# Fitting a nanobody to a dirigent protein

A protein surface that mixes greasy, polar and charged groups poses a particular chemical problem. A binder must cover the nonpolar patches while supplying partners for the polar groups that it cuts off from water. The site studied here, on a dirigent protein from the BOP clade of grasses, was such a surface, with leucines, prolines and a tryptophan among histidines and aspartates.

Target sequence: MHDVLTGATPTAVQVLNGPGGHFGDTIVIDDVLTATASRSSSAVGRAMGQYIWASAGNPELLVSMEVVLTSGPYAGSSVTVVGRDDIGAPVRELSVVGGTGQFRMATGYVLWKTVSLDHPNAVLELDVYVNP

Starting nanobody (VHH): QVQLVESGGGSVQAGGSLRLSCAASGSTSNIDSMGWYRQAPGKQRELVAAIIPYNYRTYADFVKGRFTISRDNAKNTVYLQMNSLKPEDTAVYYCKAVLKIPGRGYRHEDYWGQGTQVTVSS

Folding the sequences together gives this model.
């Protein structure tokens, strides 16, 4: 997952400033998902949604996104991911709270890791586990 | 619309220490984050350390606890304390600031210093 806020073709944009500091800052995303951490690897999906700086004192995000597959046998199907992202933790767990197409009524979880953080830009690894 | 001035570079023997400084001036109220990057000859520029929102500090894996980033908010200055220096740390070290600029939404833009040379001899 490649979250890009800088440059000529960003995949994410900040749409709200919080009332002070960073608390309440809200970013809308349409990030590319690739097979590996390399930006040049095959595109496998999209992460579309938002994250909010949702802690008054810690670097913690509330993430709400749809993970849409764009290739493979499940292309056009999606999972709905919601959860807390503590960017200081090495691995973060988010919930799969639903899905569409082949993933209708899905449950599960996502293990979320930072591969690189060059603030405001990030590369994130997602390990998605879906119960059929 | 910020100017970044690095200082504190130089030559040191392996195992030695250096402290880099980066002073920001201009429209400093828009600064979202500040950090240090390095570029060795023939290599791409790489992140070393940064202070991002919530005063959270990030470090590249190759730092391995040898470098510490800190900030003096009153002076709009960030520091990089480099300990246990190795010959492979030889590079030009750049300060970067990321500004958050209002418009239709908020844009993030990078501003760079001129760089300071760090040379570590064996």
């Amino acid at each position: 997952m490649h979250d890009v806020l800088t440059g000529a073709t960003p995949t994410a944009v900040q749409v709200l400033n919080g009332p002070g500091g960073h608390f309440g800052d809200t970013i809308v995303i349409d990030d590319v998902l690739t097979a590996t951490a390399s930006r040049s690897s095959s595109a496998v999906g999209r992460a579309m949604g938002q994250y909010i700086w949702a802690s008054a004192g810690n670097p913690e995000l509330l993430v709400s996104m749809e993970v849409v597959l764009t290739s493979g046998p499940y292309a056009g199907s999606s999972v709905t991911v919601v959860g807390r992202d503590d960017i200081g933790a090495p691995v973060r767990e988010l919930s799969v709270v639903g899905g569409t197409g082949q993933f209708r009524m899905a449950t599960g979880y996502v293990l979320w890791k930072t591969v690189s953080l060059d603030h405001p830009n990030a590369v994130l690894e997602l390990d998605v586990y879906v119960n059929p | 619309q910020v100017q970044l001035v690095e200082s504190g570079g130089g030559s040191v023997q392996a195992g030695g220490s250096l402290r880099l400084s980066c002073a920001a001036s201009g429209s400093t109220s828009n600064i979202d984050s500040m950090g240090w990057y390095r570029q060795a000859p023939g290599k791409q520029r790489e992140l070393v350390a940064a202070i991002i929102p919530y005063n959270y500090r990030t470090y590249a894996d190759f730092v391995k606890g040898r470098f510490t980033i800190s900030r003096d908010n009153a002076k709009n200055t960030v520091y990089l304390q480099m300990n246990s220096l190795k010959p492979e740390d030889t590079a030009v070290y750049y300060c970067k600031a990321v500004l958050k600029i209002p418009g239709r939404g908020y844009r993030h833009e990078d501003y760079w210093g001129q760089g300071t040379q760090v040379t570590v001899s064996s």

Residues are numbered sequentially along each chain, without an antibody numbering scheme. Every structure and outcome below was a computer prediction of the interface, and none was measured in a laboratory. Each variant was built on the best design so far, called the working design, and compared with it.

## 1. Position 96

The first mutation was K to A at position 96, in CDR3, where the binder's lysine formed a salt bridge with the target's D118. Predicted affinity fell far below that of the working design, which remained the starting nanobody.

The variant could not be placed reliably on the target. Alanine has neither charge nor reach, so the likely cost was leaving D118 without its positive partner.

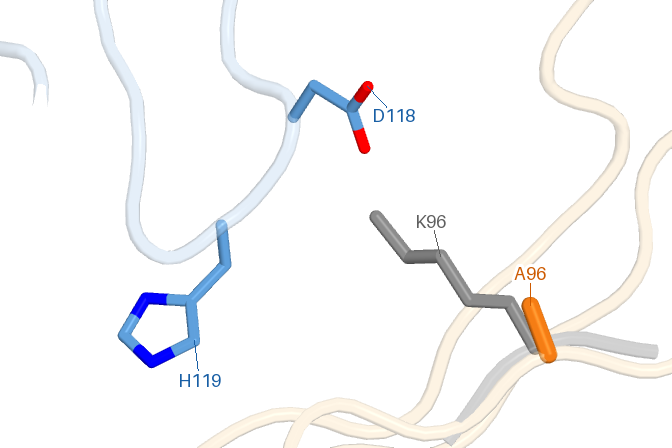
K to A at position 96 beside the target's D118 and H119, with the old side chain in gray, the new one in orange and target residues in blue. The close-ups each come from a single predicted structure, whose polar contacts are dashed; the text counts only contacts that most of the models share.

## 2. Positions 32 and 56

This variant combined D to G at position 32, in CDR1, with Y to E at position 56, in CDR2. The aspartate hydrogen-bonded to the target's H119, and the tyrosine lay against the target's P59 and G88. If both mutations were made, binding would be expected to suffer badly, so neither was kept.

No dependable binding geometry emerged. Glycine removed a hydrogen-bonding side chain and glutamate put a charge beside a largely nonpolar patch, and either might have been responsible.

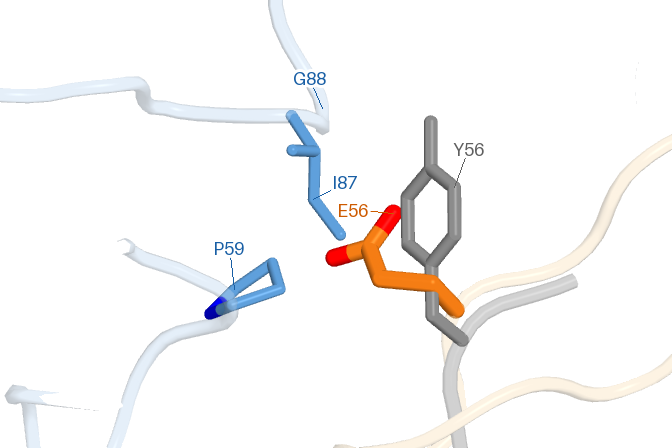
Y to E at position 56, with the target's P59, I87 and G88.

## 3. Positions 105 and 108

Next came G to S at position 105 and H to V at position 108, both in CDR3. The glycine only grazed the target's Q14, while the histidine rested on the target's L5 and P120. With this pair, the binder was predicted to bind much worse, and the working design stood.

Its position on the target became uncertain. Valine may have been too short to replace the ring, or the loop may have needed a backbone shape that glycine adopts most easily.

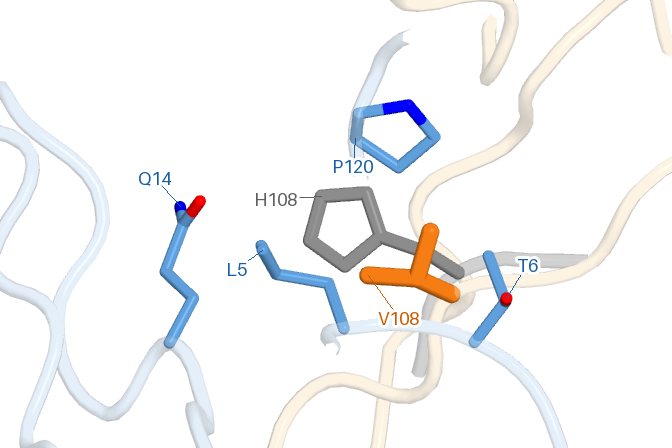
H to V at position 108, with the target's L5, T6, Q14 and P120.

## 4. Positions 56 and 106

Two binder tyrosines were replaced, Y to L at position 56 and Y to K at position 106. The first covered the target's P59 and G88. The second, in CDR3, lay along the target's Q14, V15, L16 and N17 and made a backbone-to-backbone hydrogen bond with Q14. Computed affinity diminished, and the variant was dropped.

The modelled complex was too uncertain to show new contacts. Neither replacement offers a broad, flat face, which may have mattered at either site.

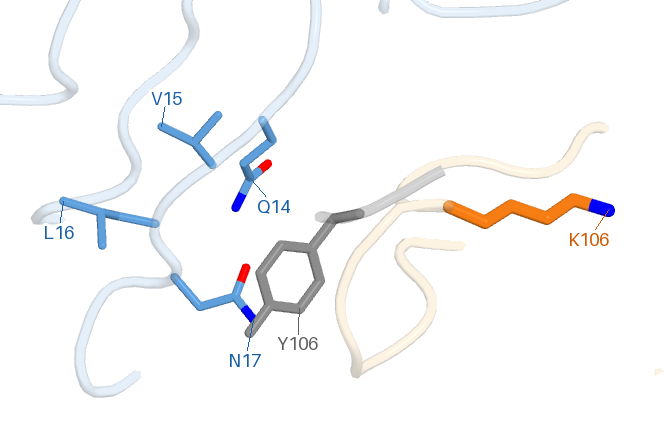
Y to K at position 106, with the target's Q14 through N17.

## 5. Positions 33 and 108

Here S to G at position 33 accompanied H to Y at position 108. The CDR1 serine touched the target's H119, and the histidine met the target's L5 and P120. Making these mutations would be expected to compromise binding, so the working design was unchanged.

Again the binder had no clear placement. Tyrosine kept a ring at position 108 but may have been too large, while glycine may have loosened CDR1.

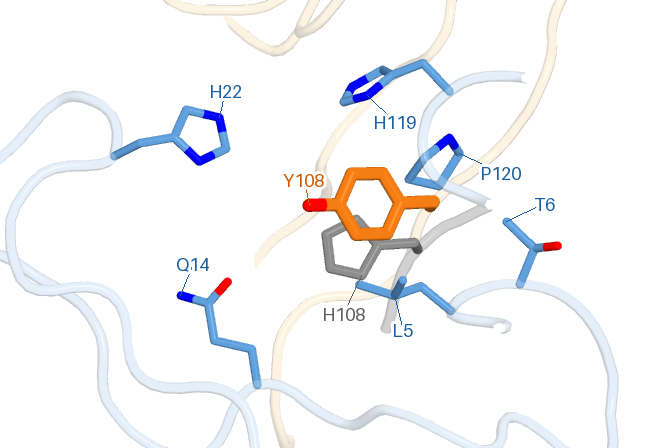
H to Y at position 108, with target residues including L5, T6, H119 and P120.

## 6. Position 30

The mutation N to S at position 30 changed a CDR1 residue that had no consistent contact with the target. The binder was predicted to bind about as well as before, and the working design kept its asparagine.

Serine also stayed clear of the target, although the binder's S33 lost its packing against the target's H119. Exchanging small polar residues outside the interface apparently mattered little.

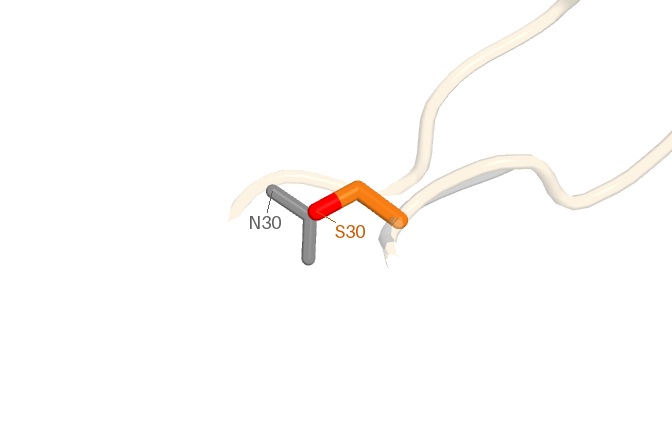
N to S at position 30, with no target residue near enough to be drawn.

## 7. Positions 53 and 106

This variant paired P to M at position 53 with Y to F at position 106. The CDR2 proline nestled against the target's H22, W53 and H119, and the tyrosine ran along the target's Q14 through N17. Predicted affinity dropped steeply, and both mutations were discarded.

No trustworthy complex was obtained. Phenylalanine lacks only the hydroxyl, whereas methionine gives up proline's restraint on the backbone. The latter was the larger chemical change, but the pair could not assign blame.

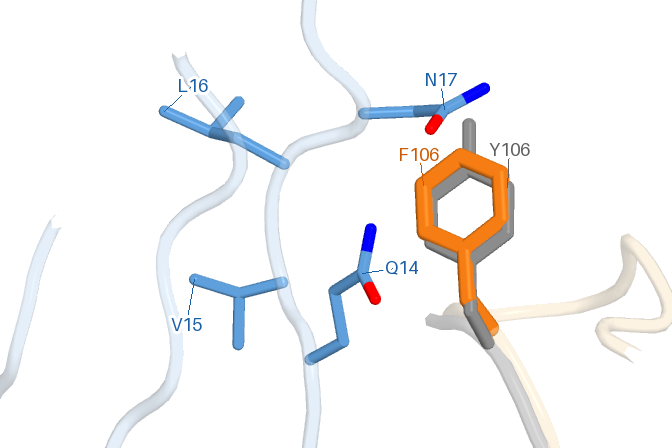
Y to F at position 106, with the target's Q14, V15, L16 and N17.

## 8. Position 100

The next mutation was K to R at position 100, in CDR3. The lysine leaned on the target's Q14, hydrogen-bonded to its N17 and formed a salt bridge with its D25. If arginine were installed, modelled binding would be severely compromised, so lysine stayed.

The variant found no convincing orientation. Since the charge was preserved, shape was the likely problem: arginine's wide, flat tip may not have fitted where lysine's compact amine did.

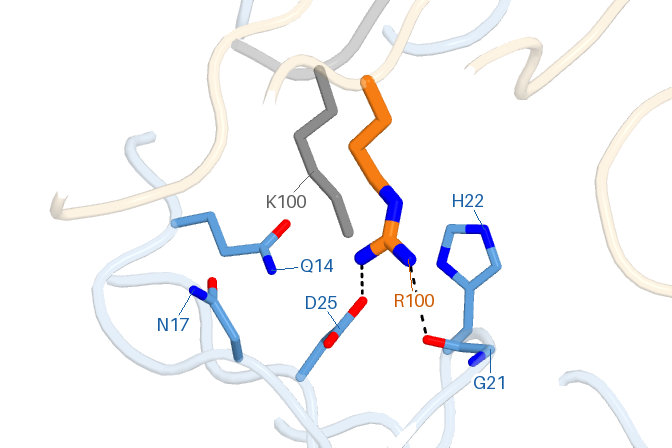
K to R at position 100, with target residues including Q14, N17 and D25.

## 9. Position 32

The mutation D to Y at position 32 replaced the binder aspartate that hydrogen-bonded to the target's H119. The binder ended up with better predicted binding, and this variant became the working design.

The tyrosine packed against the target's H22 and H119. The binder's S33 and P53 stopped packing on H119, but S33 now hydrogen-bonded to it, and the binder's K96 gained a hydrogen bond to its backbone. An aromatic ring probably covered this histidine-rich surface better than a small carboxylate, which is costly to strip of water.

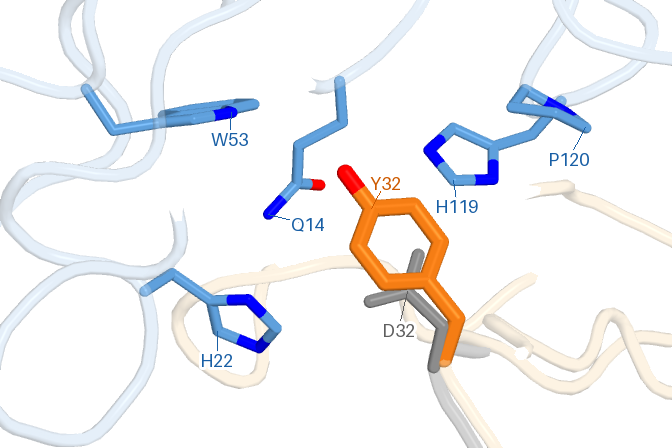
D to Y at position 32, with target residues including H22, W53, H119 and P120.

## 10. Positions 52 and 58

Two CDR2 mutations followed, I to L at position 52 and T to Y at position 58. The isoleucine contacted the target's H119, and the threonine just brushed the target's L117. Predicted affinity improved over the working design, and both were carried forward.

Both new side chains packed against the target's L117. The binder's Y32 lost H119 and picked up P120 on the target, while the framework residue Y37 gained packing with H119 and a hydrogen bond to its backbone. Burying the nonpolar L117 plausibly helped, though neither mutation was tested alone.

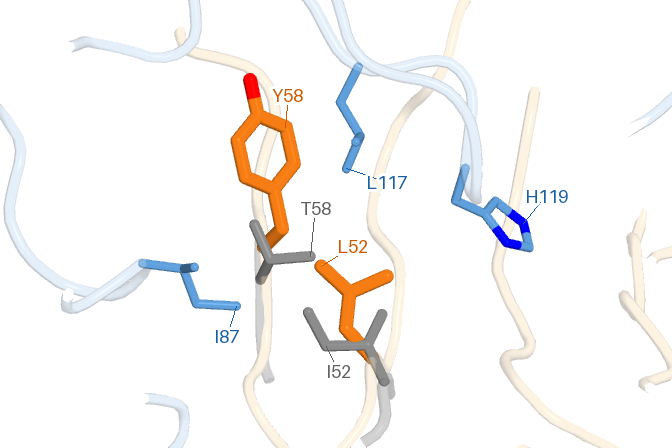
I to L at position 52 and T to Y at position 58, with the target's I87, L117 and H119.

## 11. Positions 35 and 105

This variant made G to D at position 35, in CDR1, and G to V at position 105. The glycines had only glancing contact with the target, at H119 and Q14 respectively. If both were replaced, binding would be predicted to weaken, so the pair was not adopted.

The aspartate packed against and hydrogen-bonded to the target's H119, while the valine merely skimmed the target's V13 through V15. The binder's L52 traded the target's L117 for H119, and its H108 reached the target's T6, but its S33 and Y37 lost interactions with H119. These exchanges did not clearly explain the decline. A branched valine may have strained CDR3.

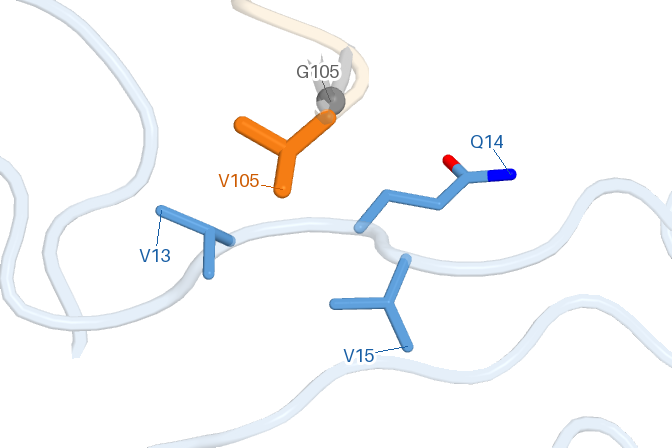
G to V at position 105, with the target's V13, Q14 and V15.

## 12. Positions 53 and 54

Next were P to L at position 53 and Y to M at position 54. The proline sat against the target's H22 and W53. The tyrosine spanned those residues and the target's S55, G57, N58 and P59, hydrogen-bonding to the backbone of S55. The binder was predicted to bind far worse, and the variant was set aside.

Leucine kept the proline's partners, but methionine reached only the target's W53, N58 and P59 and lost the hydrogen bond. The binder's Y37 also lost its bond to the target's H119 backbone. The smaller footprint may have hurt, as may the removal of proline.

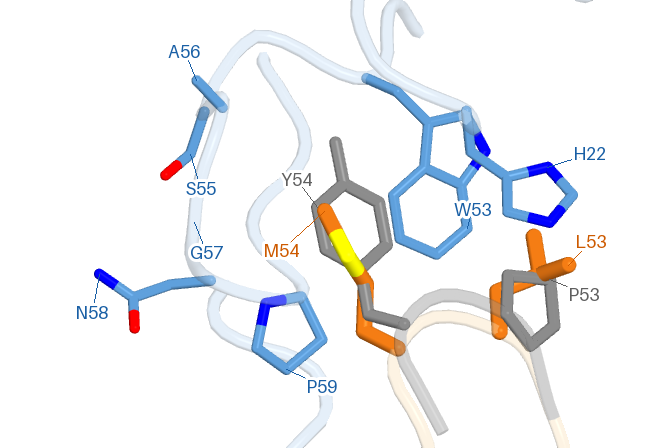
Y to M at position 54 and P to L at position 53, with the target's H22, W53 and S55 through P59.

## 13. Position 53

The single mutation P to E at position 53 altered the same binder proline, beside the target's H22 and W53. Computed affinity was greatly diminished, and proline was retained.

Glutamate touched both residues. The binder's Y54 even gained contact with the target's A56 and a hydrogen bond to the target's F23 backbone, although the binder's L52 lost the target's L117. The contacts alone hardly accounted for so large a loss, which suggested that proline's rigidity or compact shape mattered.

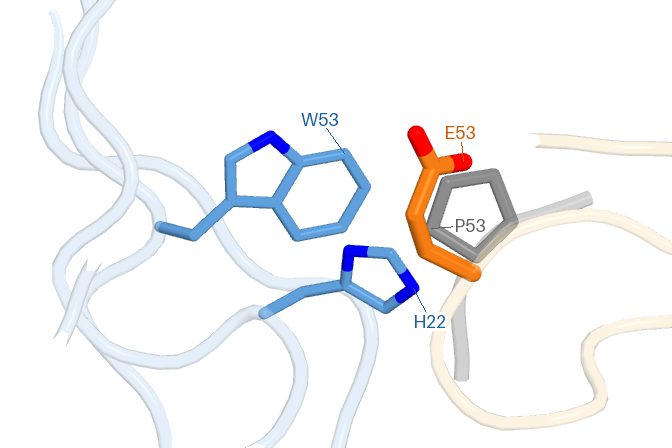
P to E at position 53, with the target's H22 and W53.

## 14. Positions 35 and 57

Here G to D at position 35 was combined with R to P at position 57. The glycine lay at the edge of the target's H119, and the CDR2 arginine had no stable target contact. With both mutations, binding would be expected to improve, and this variant became the working design.

The aspartate hydrogen-bonded to the target's H119, while the proline stayed off the target. The binder's L52 added the target's I87 and H119, and its H108 added the target's T6. The binder's Y32 lost the target's P120, its S33 lost the hydrogen bond to H119, and its Y37 stopped packing there.

Proline may have stiffened CDR2 in a useful shape. Because the same aspartate appeared in variant 11 on the same background, the different outcomes pointed to its companion: valine 105 may have hurt, proline 57 may have helped, or both.

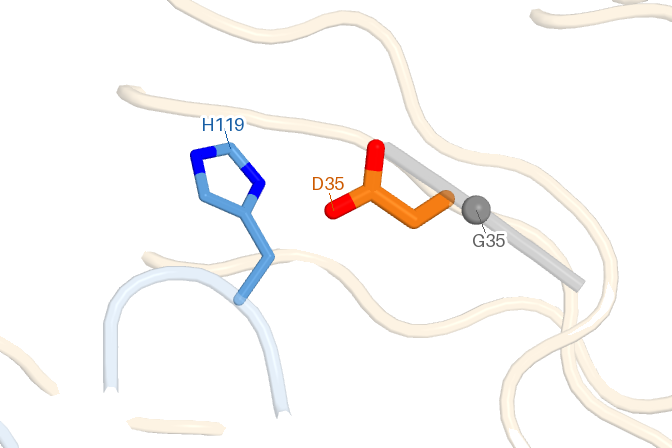
G to D at position 35, with the target's H119.

## 15. Position 53

The mutation P to L at position 53 was now made alone, with the proline still against the target's H22 and W53. The binder ended up with much weaker predicted binding, so the working design stood.

Leucine kept both contacts, and the binder's D35 and A50 gained packing with the target's H119, but its Y54 lost the target's H22. Nonpolar and charged replacements had now both fared poorly, suggesting that proline shaped the loop that presented Y54.

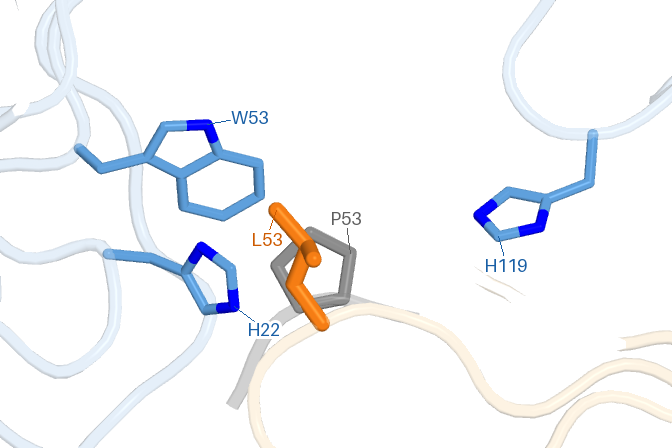
P to L at position 53, with the target's H22, W53 and H119.

## 16. Positions 52 and 56

This variant carried L to H at position 52 and Y to V at position 56. The leucine fitted among the target's I87, L117 and H119, and the tyrosine covered the target's P59 and G88. Predicted affinity fell sharply, and neither mutation was kept.

The complex could not be modelled with confidence. Histidine may have been too polar for its surroundings, or valine too small to replace the ring.

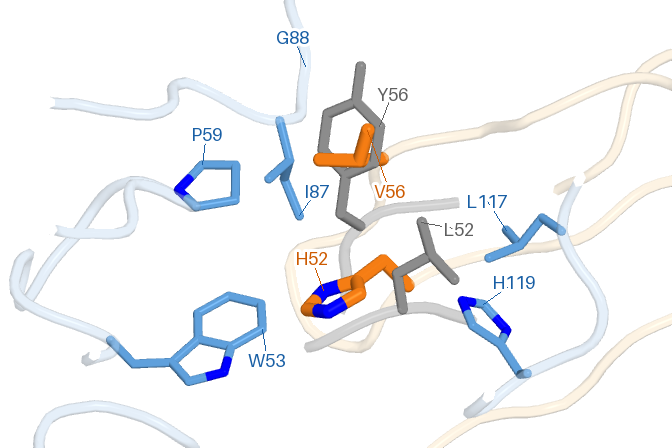
L to H at position 52 and Y to V at position 56, with target residues including P59, I87, G88, L117 and H119.

## What this target asked of a binder

The best design overall was variant 14, which carried Y32, D35, L52, P57 and Y58. It had a confidently modelled interface and was predicted to bind far better than the starting nanobody.

Final sequence: QVQLVESGGGSVQAGGSLRLSCAASGSTSNIYSMDWYRQAPGKQRELVAAILPYNYPYYADFVKGRFTISRDNAKNTVYLQMNSLKPEDTAVYYCKAVLKIPGRGYRHEDYWGQGTQVTVSS

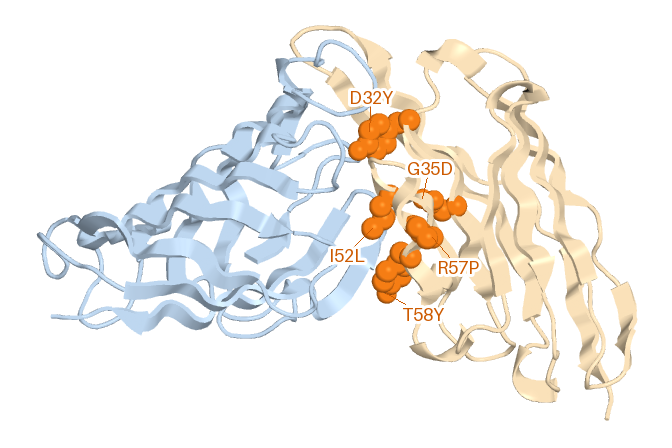
The whole final complex, with the target in pale blue, the binder in pale orange and side chains that differ from the start as orange spheres.

The predictions favored lysine at binder position 96, opposite the target's D118, and at position 100, near the target's Q14 and N17. They also favored proline at position 53, against the target's H22 and W53, and tyrosine at position 32, against H22. Single mutations supported each of these choices.

Evidence from paired mutations was less direct. It favored the binder's L52 and Y58 over the target's L117, and the binder's D35, bonded to the target's H119, together with P57. It also supported keeping the binder's Y54 and Y56 on the target's loops around P59, its Y106 along the target's Q14 through N17, and its H108 beside the target's L5.

The predictions argued against removing the charge at binder position 96, substituting arginine at 100 or replacing proline 53. More tentatively, they discouraged giving up the interface tyrosines or glycine 105. Overall, they favored rings and nonpolar side chains over the target's rings and greasy patches, closely fitted partners for its polar groups, and loops shaped to hold both in place.